User: The target is a (2Fe-2S)-binding protein from Sphingomonadales: MTHQSTIESFVAERRLRPICDACVGDYLGLRPEQVAAAANRMARQHALRRFEGRCSGCCTTRIVVEAPLP

The starting binder is an antibody Fv: VH: QVQLVQSGAEVKKPGASVKVSCKASGYNFIFHRIHWVRQAPGQGLEWMGWINPYNGKTNYTQMFQGRVTMTRDTSISTAYMEVSRLRSDDTAVYYCARQSPYSNDPNGFDVWGKGTTVTVSS VL: QSALTQPPSASGSPGQSVTISCTGTSSDVGGGFGFSWYQQHPGKAPKLMIYEDSKRPSGVPDRFSGSKSGNTASLTVSGLQAEDEADYYCSSFGSNYTVVFGGGTKLTVL

Where do they meet?

Reply: The structures and binding effects discussed here all come from computation, not measurement. H: and L: mark the binder's heavy and light chains, each numbered sequentially, and residues without a prefix are the target's.

CDR-H1 and CDR-H2 gather around Y27 and reach T6, S9, F10 and L28, all in helices, as well as E13 in a loop. CDR-H3 meets R15, R17 and S56, while the light chain touches C59 and forms a salt bridge from L:E52 to R17.

User: What does H:N52Q do as a first step?

Reply: It is predicted to destabilize the complex severely. In CDR-H2, H:N52 rests against Y27 and hydrogen bonds to both its backbone and its side chain. With glutamine, no reliable binding arrangement emerges. The amide is the same, so the extra methylene probably carries it out of position. The starting design stays.

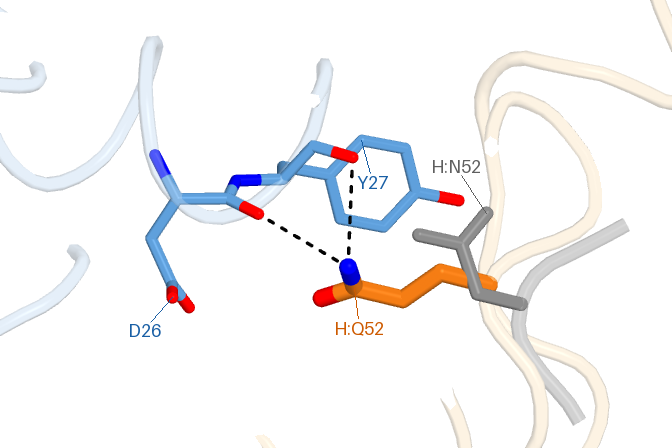
H:N52Q beside D26 and Y27, with the old side chain gray, the new one orange and the target's residues blue. Each close-up shows one of several predicted models, with close polar atoms joined by dashes; the text goes by what most predictions agree on, which may be fewer bonds.

User: And H:N107Y, in CDR-H3?

Reply: This change is predicted to be helpful, giving a new best design so far. The asparagine has no consistent contact, whereas the tyrosine lies against S56, plausibly because its ring reaches farther. H:N104 gives up its own packing on S56, but H:R33 gains a salt bridge to D26, the H:D105 backbone bonds to R17, and L:Y97 bonds to the G57 backbone.

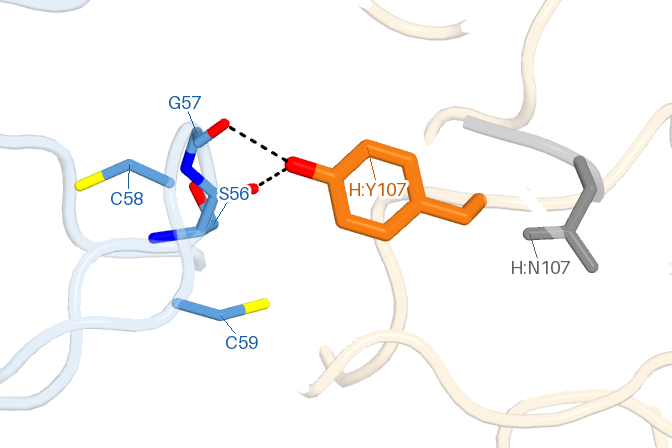
H:N107Y near S56, G57, C58 and C59, with the old binder laid onto the new pose.

User: What about H:Y54W, in CDR-H2?

Reply: It is predicted to be harmless but no real gain, so it is not kept. Both rings cover T6, Y27 and L28. Tryptophan adds a hydrogen bond to the L28 backbone, while the H:D105 backbone loses its bond to R17. A single ring seems enough for this patch.

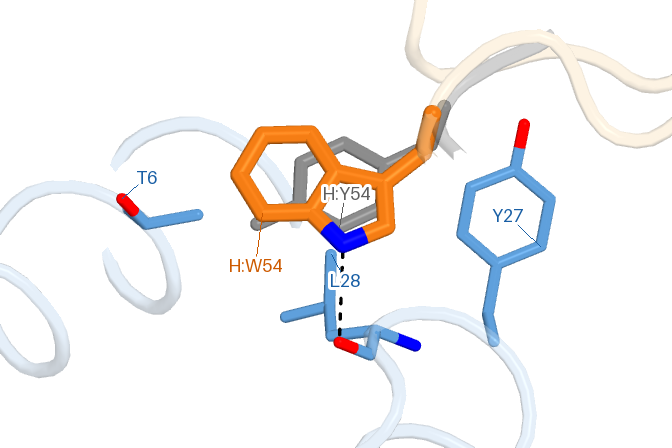
H:Y54W with T6, Y27 and L28.

User: Suppose H:H32Y, H:Y54F, H:N55R and H:P101W come together.

Reply: Together they are predicted to stabilize the complex, and all four carry forward. In CDR-H1, H:Y32 keeps the histidine's contacts with E13 and Y27. H:F54 still covers T6, Y27 and L28, so that packing needs no hydroxyl. Next door, H:N55 only grazes Y27 and G29, but the longer arginine lies against G29 and hydrogen bonds to the D26 backbone. In CDR-H3, H:W101 retains the proline's backbone bond to R17. The arginine shows the clearest new contacts, but this step cannot assign the credit to any one change.

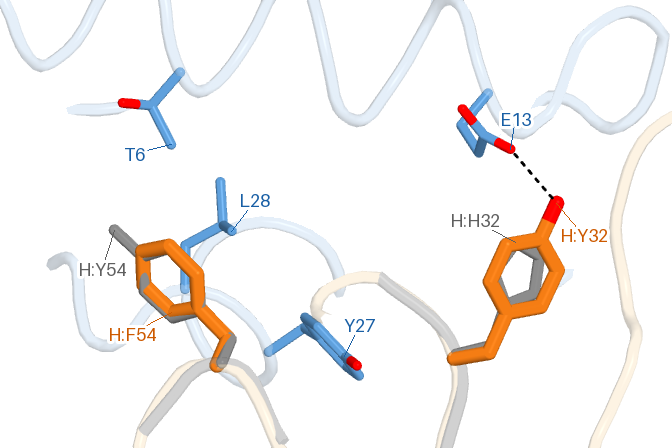
H:Y54F and H:H32Y with T6, E13, Y27 and L28.

User: How does H:I30V fare, in CDR-H1?

Reply: Predicted stability is essentially unchanged, and isoleucine stays. Either residue bonds to Y27 through its backbone, which may be why trimming the side chain matters little. Elsewhere, the H:F31 backbone gains a bond to Y27 and H:W101 meets F10, without a clear benefit.

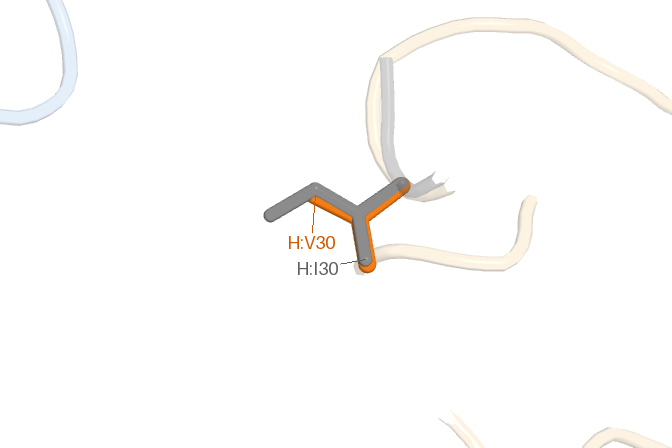
H:I30V, with no target residue close enough to be drawn.

User: What happens with H:R33W, H:F54M, H:Y102S and H:D105E?

Reply: The set is predicted to be very harmful and is dropped. Beforehand, H:R33 in CDR-H1 lies against Y27, H:F54 covers its helical patch, and H:Y102 and H:D105 in CDR-H3 just brush R17. The variant cannot be placed on the target with confidence, so its contacts are unknown. Reshaping two neighbors of Y27 could be responsible, but the changes cannot be separated.

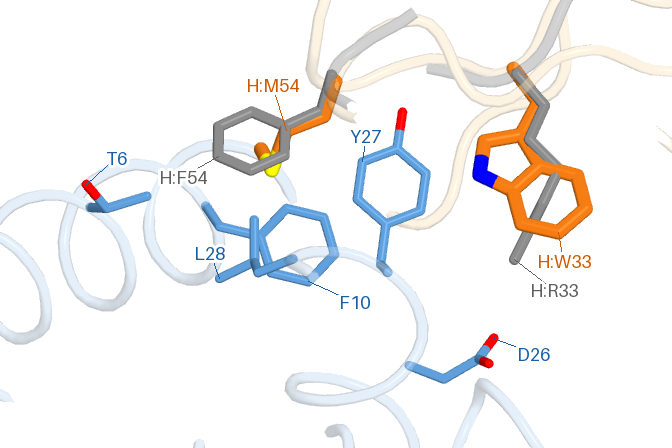
H:F54M and H:R33W near T6, F10, D26, Y27 and L28, with the variant laid onto the earlier design's pose.

User: And L:G32F, in CDR-L1?

Reply: This one is predicted to be neutral, so glycine remains. The glycine backbone hydrogen bonds to R54, on a target strand, whereas phenylalanine only skims R54 and C59. Meanwhile H:W101 gains packing against I19 and Y27, and H:Y102 bonds to the F10 backbone. The gains and the loss may cancel.

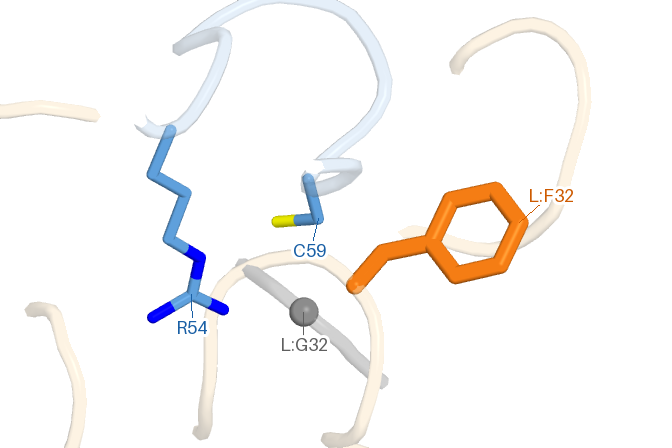
L:G32F beside R54 and C59.

User: What about H:N28D, H:Y102Q, H:D105T and L:Y97L?

Reply: They are predicted to destabilize the complex greatly, and none is kept. H:N28 in CDR-H1 lightly touches E13, H:Y102 and H:D105 lightly touch R17, and L:Y97 in CDR-L3 bonds to the G57 backbone. No dependable pose is found for the variant. Leucine lacks the hydroxyl for that bond, and aspartate might repel E13, though both explanations are conjecture.

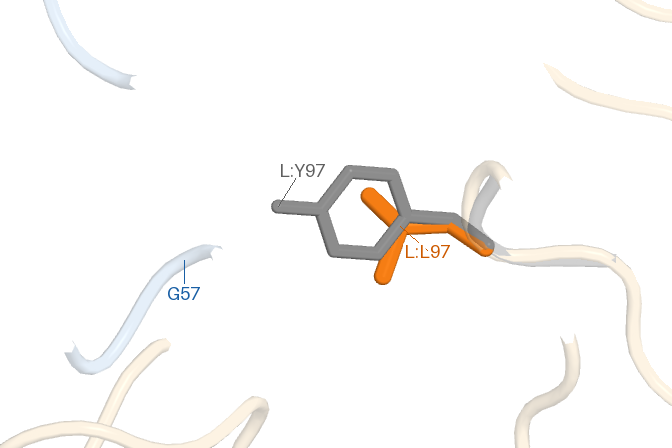
L:Y97L near G57, with the variant laid onto the earlier design's pose.

User: Take H:F31P, H:Y102F, L:Y51L and L:E52T.

Reply: This combination is predicted to be severely harmful, leaving the best design so far as it is. H:F31 in CDR-H1 sits against S9, F10 and E13, and L:E52 in CDR-L2 pairs with R17. H:Y102 makes little contact, and the framework residue L:Y51 makes none consistently. The variant's placement is too uncertain to read. Removing both a packed ring and a charge pair is a plausible cause.

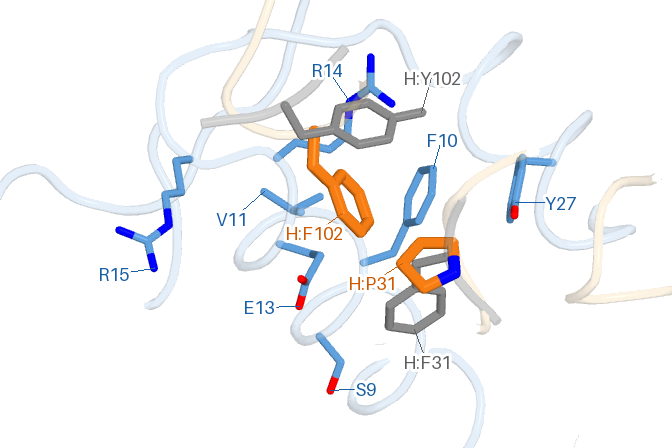
H:F31P and H:Y102F near S9, F10, E13, R14, R15 and Y27, with the variant laid onto the earlier design's pose.

User: How do H:R55N, H:W101F, H:Y102F and L:F33Y do?

Reply: They are predicted to be harmful and are set aside. Asparagine at H:55 loses the arginine's hold on D26 and G29, and the salt bridge from H:K57 to D26 goes too. H:F101 lies against R14 and R17 but lacks the earlier backbone bond to R17, while H:F102 moves to S56. In CDR-L1, L:Y33 keeps C59 and trades packing against G57 for a bond to its backbone. The new contacts apparently do not repay the losses around D26 and R17.

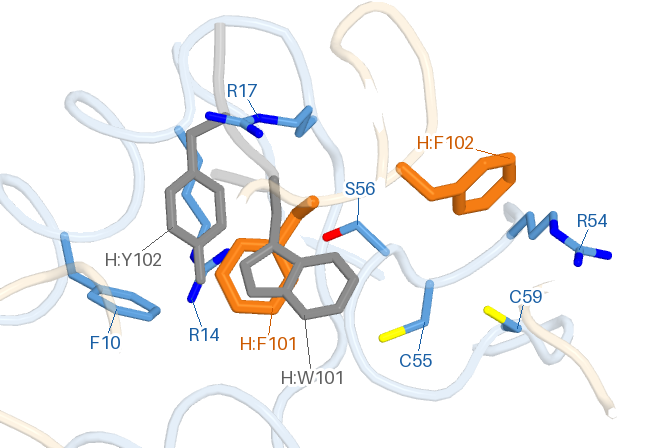
H:W101F and H:Y102F with F10, R14, R17, R54, S56 and C59.

User: What of H:Y32E, H:N52D, H:Y107F and L:Y51R?

Reply: A large destabilization is predicted, so these are discarded. In the best design so far, H:Y32 bonds to E13, H:N52 to Y27 and H:Y107 to the S56 backbone, while L:Y51 has no lasting contact. The variant yields no trustworthy pose. Chemistry suggests several possible costs: glutamate brings a like charge toward E13, aspartate lacks the amide's hydrogen bond donor, and phenylalanine lacks the hydroxyl.

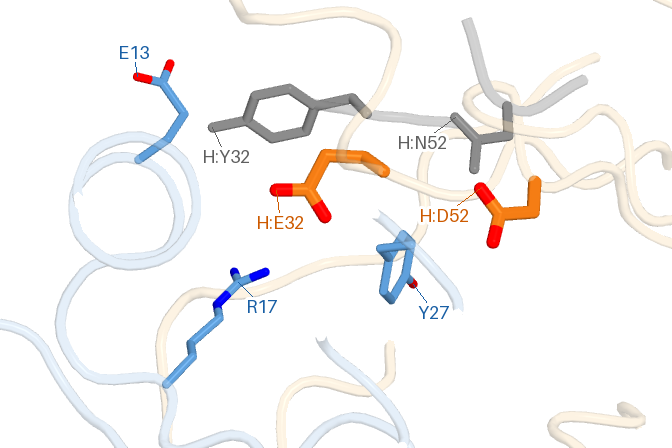
H:Y32E and H:N52D with E13, R17 and Y27.

User: And H:Y32F, H:F54L, H:R55N and L:E52L?

Reply: These are predicted to destabilize the complex strongly and are not adopted. H:F32 still touches E13 but no longer hydrogen bonds to it. H:L54 keeps Y27 while losing T6 and L28, H:N55 loses the bond to D26, and L:L52 gives up the R17 salt bridge, merely grazing C59. H:Y107 also loses its bond to S56, although the H:Y102 backbone gains one to R17. The cost may be spread across several of these losses.

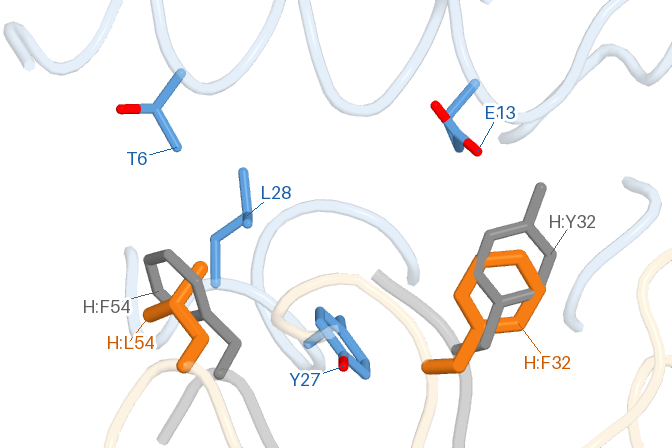
H:Y32F and H:F54L with T6, E13, Y27 and L28.

User: What does H:I30L do?

Reply: It is predicted to stabilize the complex, and it joins the best design so far. Leucine makes the same backbone bond to Y27 as isoleucine and valine, so local contacts do not explain the gain. The differences appear at H:W101, which gains packing against F10 and L16 and a backbone-to-backbone bond with R17. Leucine branches farther from the main chain than the other two, and might let the loops settle differently.

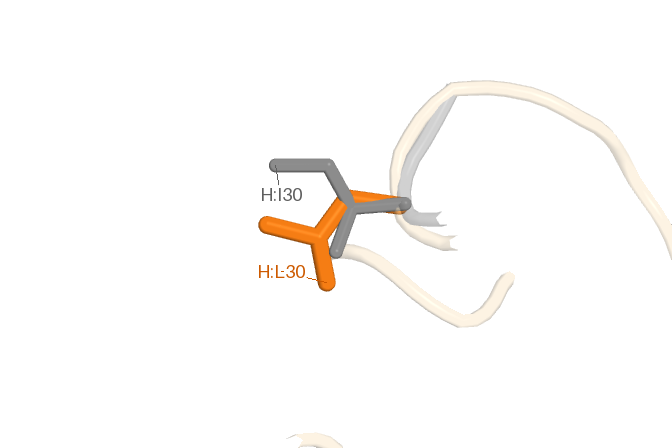
H:I30L, with no target residue near enough to be drawn.

User: How about H:N28T?

Reply: That change is predicted to be harmful, so asparagine stays. Threonine turns a glancing contact with E13 into a hydrogen bond, but H:W101 loses F10, L16 and its backbone pairing with R17. The local bond seems to come at the expense of a better fit elsewhere.

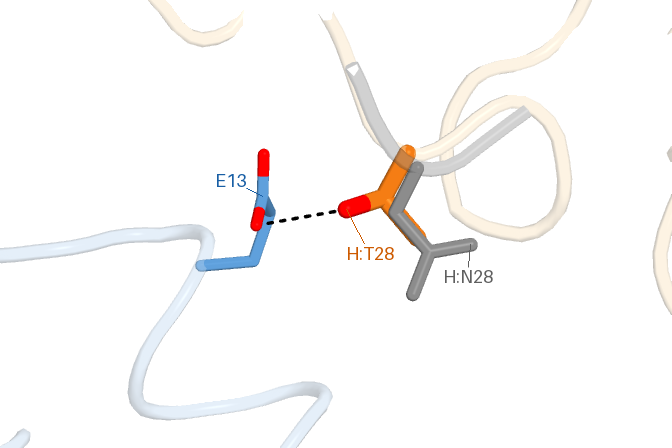
H:N28T beside E13.

User: And H:W101P, restoring the starting residue?

Reply: The reversal is predicted to destabilize the complex, and tryptophan is retained. It nestles against F10, L16, I19 and Y27 while pairing with the R17 backbone. Proline only brushes R14, R17 and S56. H:Y102 also loses L16, and H:S103 loses its bonds to R15. This single change suggests that the large ring both fills a hydrophobic patch and positions the rest of CDR-H3.

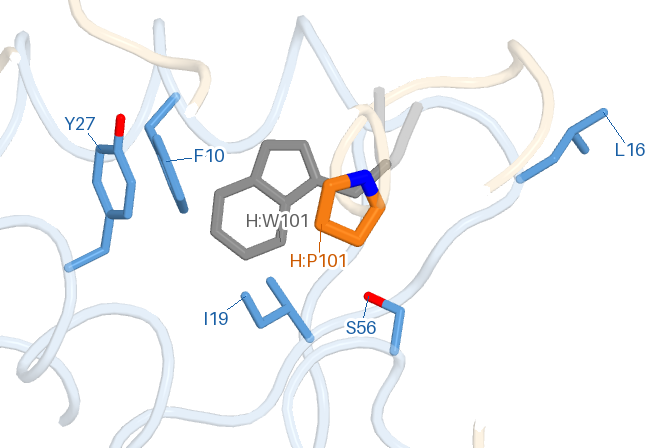
H:W101P with F10, L16, I19, Y27 and S56.

User: Which design is best overall?

Reply: The one carrying H:I30L, H:H32Y, H:Y54F, H:N55R, H:P101W and H:N107Y, with the light chain unchanged. It is predicted to form a far more stable complex than the start, and its interface is modelled with confidence.

Its sequences are: VH: QVQLVQSGAEVKKPGASVKVSCKASGYNFLFYRIHWVRQAPGQGLEWMGWINPFRGKTNYTQMFQGRVTMTRDTSISTAYMEVSRLRSDDTAVYYCARQSWYSNDPYGFDVWGKGTTVTVSS VL: QSALTQPPSASGSPGQSVTISCTGTSSDVGGGFGFSWYQQHPGKAPKLMIYEDSKRPSGVPDRFSGSKSGNTASLTVSGLQAEDEADYYCSSFGSNYTVVFGGGTKLTVL

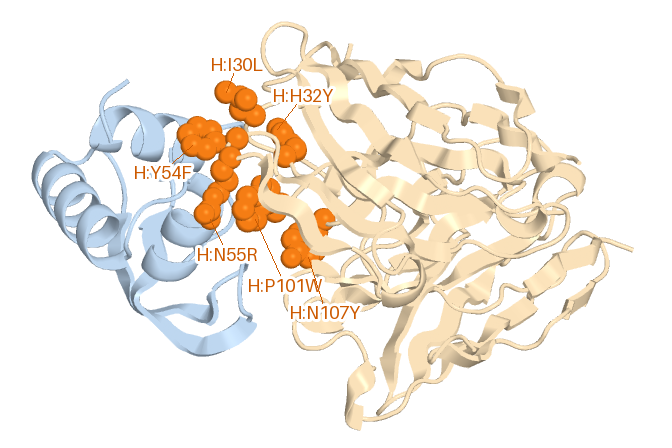
The whole final complex, with the target pale blue, the binder pale orange and the side chains that differ from the start as orange spheres.

User: What does this target want from a binder?

Reply: The predictions favor a close fit around Y27, with a short amide at H:52, an aromatic ring at H:54, and tryptophan at H:101 reaching F10, L16 and I19. They also favor tyrosine at H:107 against S56 and leucine at H:30, whose benefit looks indirect. CDR-H3 follows the target's loop from R14 to R17 with backbone hydrogen bonds.

Less certainly, since these changed only in groups or indirectly, they favor phenylalanine at H:31, a hydrogen bond donor at H:32 facing E13, basic residues at H:55 and H:57 near D26, and an acid at L:52 facing R17.

They argue against lengthening H:N52 or returning H:W101 to proline, and more tentatively against acids near E13 or removing the partners of D26 and R17. An added hydrogen bond is not favored when it costs the packing of H:W101.